Reading an antibody interface against an ESX-1 secretion-associated protein

The target, an ESX-1 secretion-associated protein from Actinomycetes: MSLTLTDQDKSTLRTAAYGAVSLLAAATDSPHRVATQGSIALASATGPIGHVLAAKSGDINLYGKTVAELADQVLPALTASVALLGPDADDFRTTIQVAIEAATQGQDSPVLAEMSRKITAALS

The starting antibody Fv, numbered sequentially along each chain: VH: QVQLQESGGDLVKPGGSLRLSCAASGFTLSSYTMNWVRQAPGKGLEWLSSIFAGDGITNYADSVKGRFTISRDNAKNSLYLQMNSLRAEDTAVYYCARLEILGSITGDDVYWGQGTLVTVSS VL: QSALTQPPSASGSPGQSVTISCTGTSSDVVNFNYVSWYQQHPGKAPKLMIYEVSKRPSGVPDRFSGSKSGNTASLTVSGLQAEDEADYFCSSKIFYVVVVFGGGTKLTVL

A model of the two together, with the target as the first chain:
Amino acid sequence: MSLTLTDQDKSTLRTAAYGAVSLLAAATDSPHRVATQGSIALASATGPIGHVLAAKSGDINLYGKTVAELADQVLPALTASVALLGPDADDFRTTIQVAIEAATQGQDSPVLAEMSRKITAALS
Amino acid sequence: QVQLQESGGDLVKPGGSLRLSCAASGFTLSSYTMNWVRQAPGKGLEWLSSIFAGDGITNYADSVKGRFTISRDNAKNSLYLQMNSLRAEDTAVYYCARLEILGSITGDDVYWGQGTLVTVSS
Amino acid sequence: QSALTQPPSASGSPGQSVTISCTGTSSDVVNFNYVSWYQQHPGKAPKLMIYEVSKRPSGVPDRFSGSKSGNTASLTVSGLQAEDEADYFCSSKIFYVVVVFGGGTKLTVL
């Protein structure tokens, strides 16, 4: 990790990562499998990013009645996470991409595929 | 004023199909995430399926995925559960429920119907 | 297998306090910021007693209280009364989207 992350930065990272898994789970007919596989991917993150994501914190504020409302919170948080991490963003992108691949394995859903593309685009 | 009333529970044979209905009054059903939850005799509560407010994206528990389909009819303000390939373990009281807890100030966003009994037996 | 684990039973005498636990099997799966507790008497639909960990709906007496620590939520019933004898279920969401229930705890008033 090239630098010190503020508490707000850590909240943004957690909101983005846990929110991305939440969006994937919402976009599939098999949400328990998606949530389980995504959670394993996040728990397997290593290094400084893994420390931030593994910490138990009450600073994740995800709310809304629709998947679109959740996406409106999560997709900007993913983009903000990439921006605030700068040179270290590749580890974060890899962590989220591994979560996407784990969550989508064995699934054939247009909604899930579209959500995965939106998450990937927000990371670029 | 908010009411949920399930109907359509019946005795069916294994392998059969059944469609449950839930009539909602006192609120616009499509504005809230709606759920089906069941309870086998003497057992706990098992979440089965949700349909999200607005966009209507659906989710299912692994135990019913591929056999059950949640849907809604906004014109009739009603929620449905189509149950196919029924098994003895599907015997339960089936509840429709509004379990949208996020953003609630008083907890008054939570409502359950009275339940409808489905028995799957030879 | 439930993502939320509760003891199958609990008991207390009138006037005492009883605490029922609800523990997530994996902290990465269950959102412990949105834990609810339901009371269910035989033959009745569940009744919401606690939402968002510690908040009470209108009409629920303050002798029902909720808390959490880490991956464990707790419901405490103080001043135990005969009508509190019922089944109690915790509920939460997996990653904010999927409703889950604990296996339930039968509370007996001695």

The target's site combines a helical face, including Tyr18, Val21, Ser22, Ala25, Ala26 and Ala35, with a loop from Lys56 to Thr66 that leads into Val67. Light CDR-L3 lies across the helices and reaches the loop, while heavy CDR-H2 covers target Val67. All structures and binding outcomes here are computed, with no affinity measurements behind them. Each mutant is compared with the working design, the best so far.

1. Is heavy T33A + heavy D55I + light Y96W predicted to hold the target as well as before? No, it holds less well. Heavy Thr33 and Asp55 hydrogen-bond to the backbone of target Lys65 and Val67, which alanine and isoleucine side chains cannot do. Light Tyr96 rests on target Ile60 and Leu62, where tryptophan needs more room. The mutant has no reliable pose, so these explanations remain guesses.

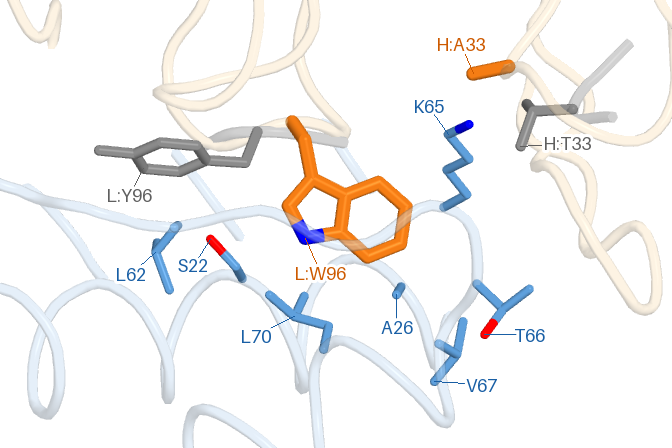
Light Y96W and heavy T33A near target Leu62 and Lys65, with old side chains gray, new ones orange and target residues blue. Throughout, dashed lines are the polar contacts of just the one model drawn; the description keeps to bonds found in a majority of the models.

2. Does light V29G make the binder stick better? No, predicted binding worsens. This CDR-L1 valine only grazes target Ser39, and the mutant's placement is uncertain. Glycine might loosen the loop, but the contacts offer little explanation.

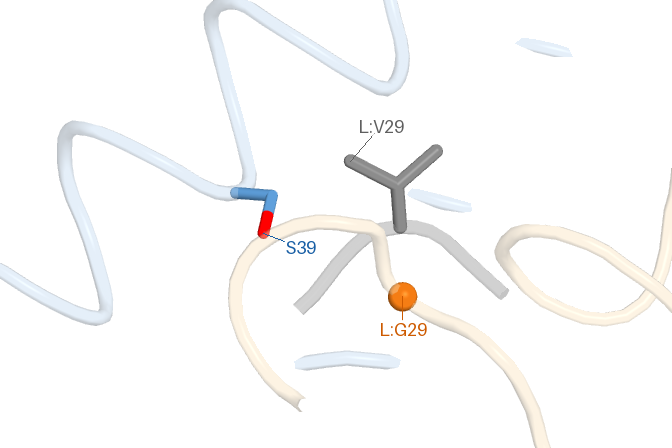
Light V29G beside target Ser39.

3. Does light N31D strengthen the hold? No, modelled binding gets weaker. Light Asn31 has no stable contact with the target, and aspartate adds a negative charge at almost the same size. With no dependable pose, the cause stays unclear.

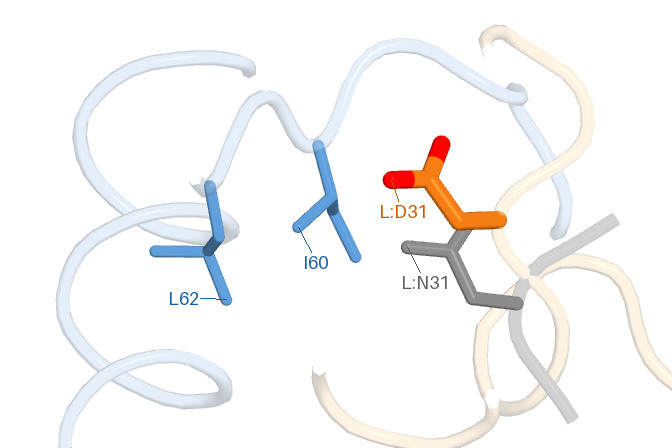
Light N31D near target Ile60 and Leu62.

4. With heavy A53Y + light D28M + light F95Y, is binding tightened or loosened? Loosened, by the look of the prediction. Methionine cannot keep light Asp28's salt bridge to target Lys56. Tyrosine adds a hydroxyl where light Phe95 nestles among target Tyr18, Val21, Ser22, Ala35 and Ser39, and adds bulk where heavy Ala53 brushes target Lys65 and Thr66. Any of these could matter, and the new pose is unresolved.

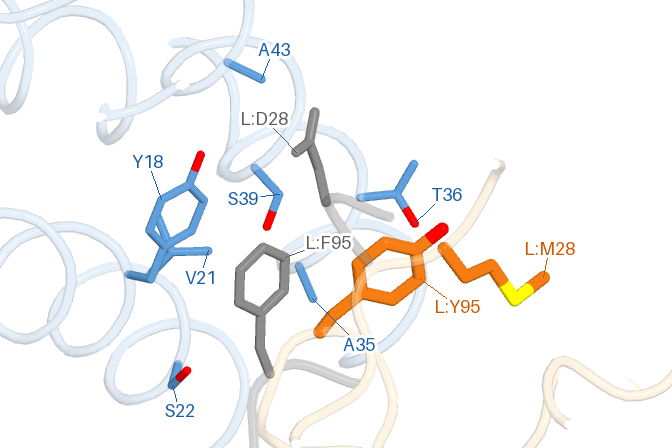
Light F95Y and D28M with target Tyr18, Val21, Ala35 and Ser39.

5. Does heavy F52L + heavy G54A + light Y96G lose affinity? Yes, the predicted loss is large. Two aromatic rings disappear: heavy Phe52 against target Val67, and light Tyr96 against target Ile60 and Leu62. Heavy Gly54, just within reach of target Thr66, gains a methyl group. Lost packing is a plausible cause, though no trustworthy pose confirms it.

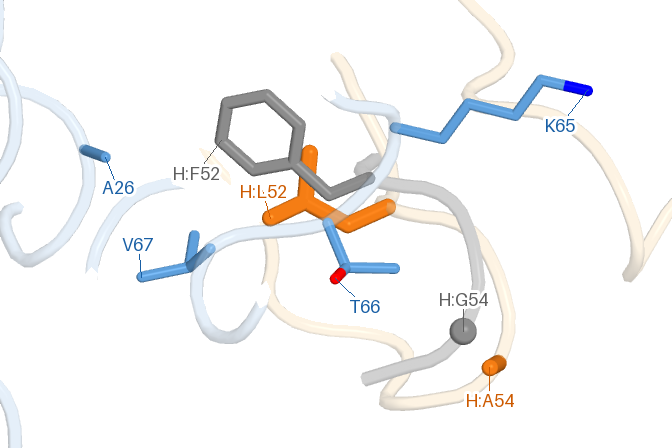
Heavy F52L and G54A, laid onto the earlier pose, near target Thr66 and Val67.

6. Is heavy I57T + heavy N59D + light Y96W a good idea or a bad one? A bad one, as computed binding drops sharply. Threonine offers target Val67 less nonpolar surface than heavy Ile57. Heavy Asn59 hydrogen-bonds to the backbone of target Thr28, and aspartate lacks its donor group. Tryptophan again enlarges light Tyr96, but the mutant docks too uncertainly to apportion blame.

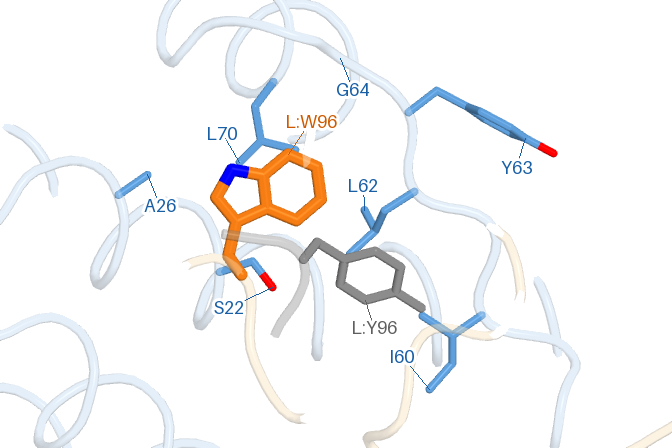
Light Y96W near target Ile60, Leu62 and Tyr63.

7. Does heavy A53H + heavy L102F + light S27V hold on as well as before? No, it is expected to hold less well. Heavy Leu102 in CDR-H3 leans on target Tyr63, light Ser27 on target Lys56, and heavy Ala53 skims target Lys65 and Thr66. Each replacement is larger, so crowding is possible, but the new contacts cannot be established.

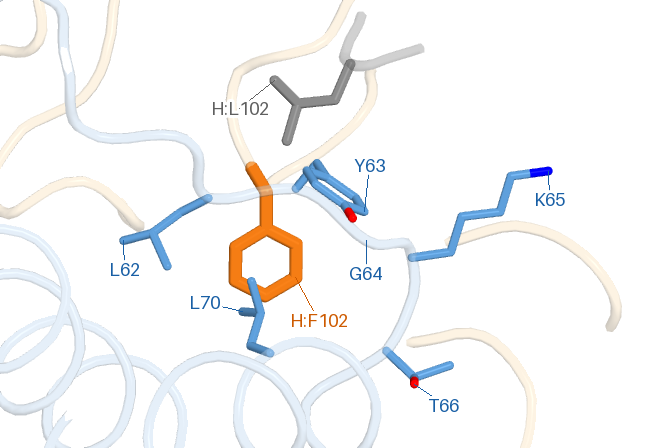
Heavy L102F, laid onto the earlier pose, near target Tyr63.

8. Does heavy F52W make the binder stick better? Yes, predicted binding improves greatly. Phenylalanine meets only target Val67, whereas tryptophan also covers Ala26, Lys65 and Thr66. Its broad ring probably fills the space between helix and loop. Elsewhere, light Asn33 and Phe95 gain hydrogen bonds to target Gly58 and Tyr18, and light Val29 settles on target Ser39, although light Tyr96 leaves target Ile60. This mutant becomes the working design.

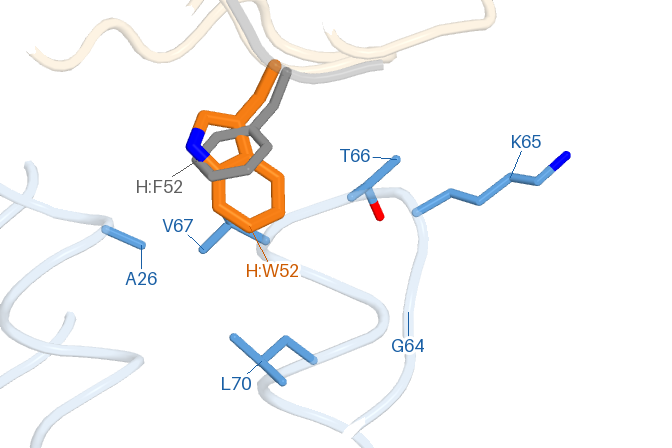
Heavy F52W with target Ala26, Lys65, Thr66 and Val67.

9. Does light V97L strengthen the hold? No, modelled binding gets much weaker. Valine touches target Ala25, Ala26 and Pro31, while leucine keeps only the alanines. Light Tyr96 regains target Ile60, but light Asn33 loses its hydrogen bonds to the backbone of target Gly58 and Ile60, and light Val29 leaves target Ser39. The longer side chain may be shifting the light chain on this shallow surface.

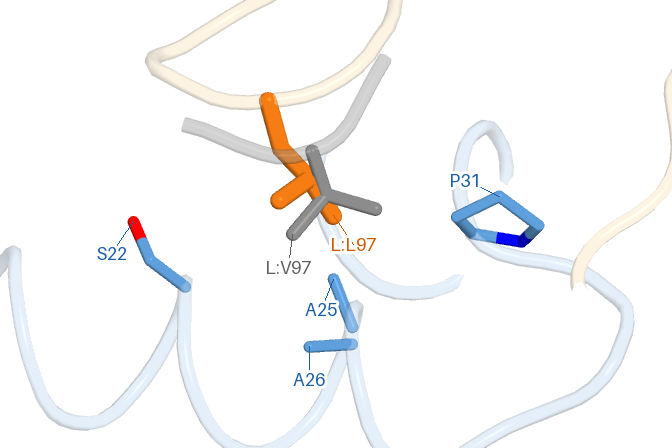
Light V97L against target Ala25, Ala26 and Pro31.

10. With light V29G + light N31D + light F32M, is binding tightened or loosened? Tightened, according to the prediction. Light Gly29 keeps its backbone hydrogen bond to target Tyr18 but gives up packing on Ser39. Light Asp31 loses asparagine's bond to the backbone of target Ile60, and neither residue at light position 32 makes steady contact. Heavy Asp55 gains a bond to the backbone of target Val67. These contacts hardly explain the gain. Two of the swaps hurt singly in the starting design, so context seems to matter. All three join the working design.

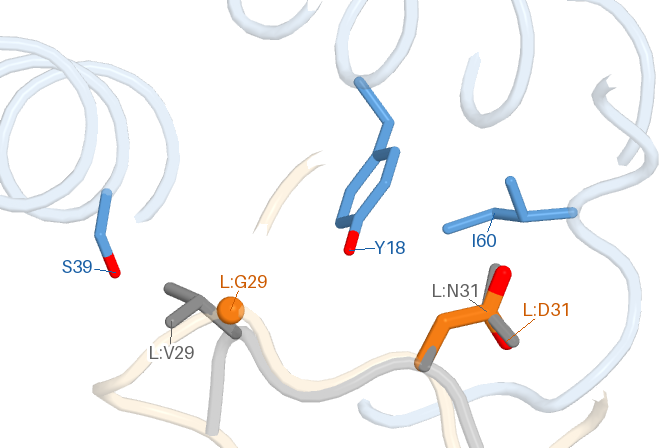
Light V29G and N31D near target Tyr18, Ser39 and Ile60.

11. Does light G29E + light I94L + light F95V lose affinity? Yes, predicted affinity falls. Light Val95 keeps target Val21, Ser22 and Ala35 but no longer reaches Tyr18, Ser39 or Leu42. Light Glu29 trades a backbone bond to target Tyr18 for contact with Thr36 and Ile40, and light Leu94 picks up target His32. The new contacts may not make up for an underfilled pocket.

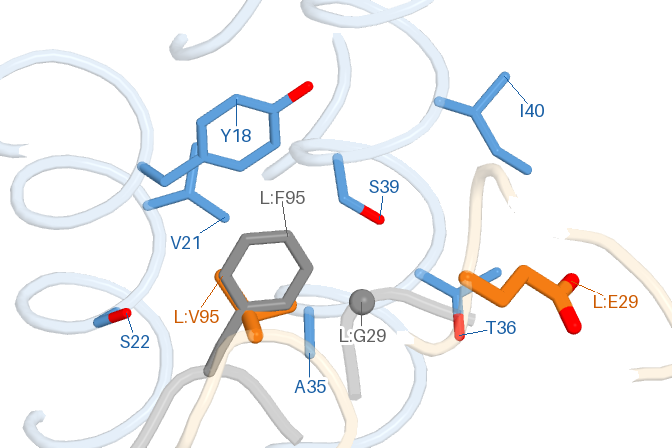
Light F95V and G29E with target Tyr18, Val21, Thr36 and Ile40.

12. Is heavy G54Q + light Y96F + light V98F a good idea or a bad one? A bad one, with a steep drop in computed binding. In the working design, light Tyr96 contacts target Leu62, Tyr63 and Leu70 and hydrogen-bonds to the backbone of Gly64. Phenylalanine, lacking the hydroxyl, retains only Leu62. Heavy Gln54 now presses on target Thr66, and light Phe98 extends from target Pro31 to His32 and Ala35, but both light-chain backbone bonds to target Tyr18 disappear. The hydroxyl is a suspect, though no swap is isolated.

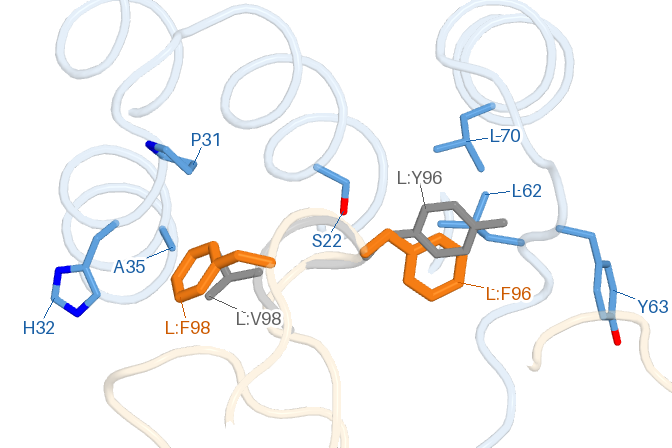
Light Y96F and V98F near target Pro31, His32, Leu62 and Tyr63.

13. Does light F95L hold the target as well as before? No, the predicted hold is weaker. Leucine preserves most of the packing but falls short of target Leu42, and the backbone bonds from light positions 95 and 29 to target Tyr18 are lost. This single swap suggests that the pocket needs phenylalanine's reach and shape as well as its nonpolar character.

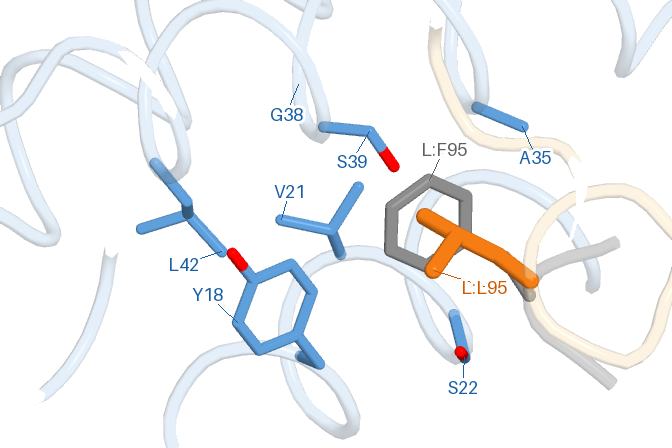
Light F95L among target Tyr18, Val21, Ser39 and Leu42.

14. Does heavy A53H + heavy T58A + light Y96F make the binder stick better? No, predicted binding is far worse. Heavy Ala53 lies at the fringe of target Lys65 and Thr66, and heavy Thr58 at that of target Thr28 and Asp29. Light Tyr96 again loses the hydroxyl available to bond with target Gly64. That fits the earlier suspicion, but three swaps and an uncertain pose cannot prove it.

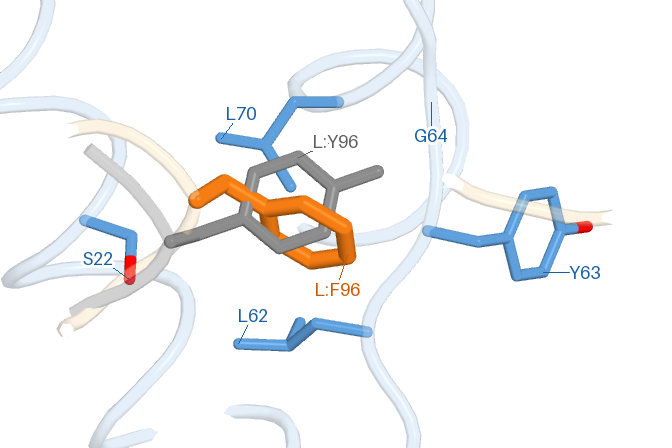
Light Y96F near target Leu62, Gly64 and Leu70.

15. Does heavy W52D + light S26W + light G29K strengthen the hold? No, modelled binding weakens drastically, and no convincing pose emerges. A small, charged aspartate replaces the ring covering target Ala26, Lys65, Thr66 and Val67, which is probably costly. The light-chain swaps also add bulk where Ser26 grazes target Ser39 and Lys56 and where Gly29 bonds to target Tyr18.

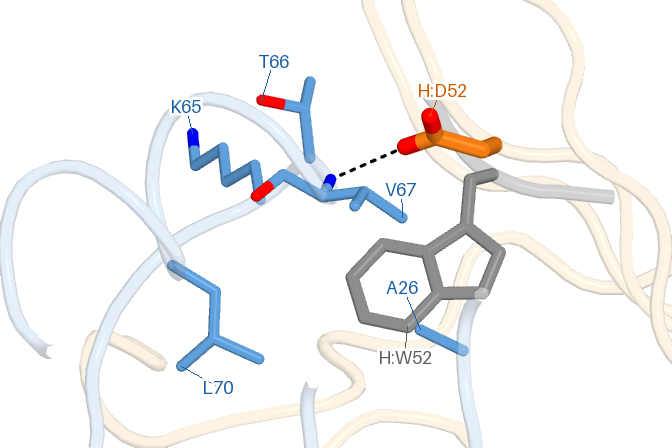
Heavy W52D near target Ala26, Lys65 and Val67.

The best design is mutant 10, carrying heavy F52W + light V29G + light N31D + light F32M. It has a confidently modelled interface and is predicted to bind far better than the start.

Its sequence: VH: QVQLQESGGDLVKPGGSLRLSCAASGFTLSSYTMNWVRQAPGKGLEWLSSIWAGDGITNYADSVKGRFTISRDNAKNSLYLQMNSLRAEDTAVYYCARLEILGSITGDDVYWGQGTLVTVSS VL: QSALTQPPSASGSPGQSVTISCTGTSSDGVDMNYVSWYQQHPGKAPKLMIYEVSKRPSGVPDRFSGSKSGNTASLTVSGLQAEDEADYFCSSKIFYVVVVFGGGTKLTVL

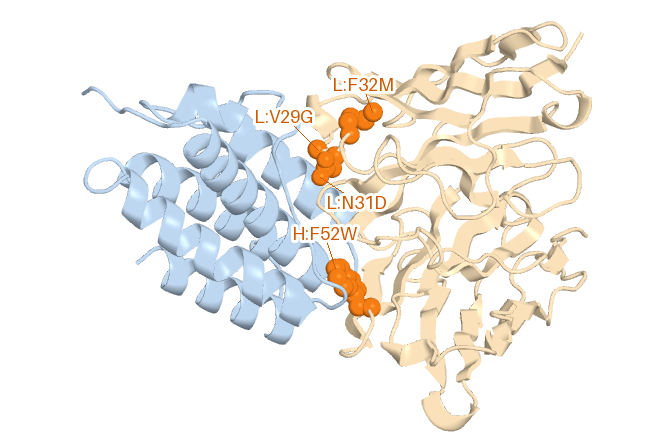
The whole final complex, with the target pale blue, the binder pale orange and side chains that differ from the start as orange spheres.

For this target, the predictions favor three aromatic anchors: tryptophan at heavy 52 between target Ala26 and Val67, phenylalanine at light 95 reaching target Leu42, and, less directly tested, tyrosine at light 96 bonding to target Gly64. They prefer compact valine at light 97, against target Ala25, Ala26 and Pro31. Heavy Asp55 and Asn59 supply hydrogen bonds to the target backbone, with nonpolar heavy Ile57 on target Val67, although these were changed only in combinations. The predictions argue against shrinking the anchors or lengthening light 97, and bulk at heavy 53 appears only in mutants that fare worse. CDR-L1 swaps seem to depend on context and are best judged together.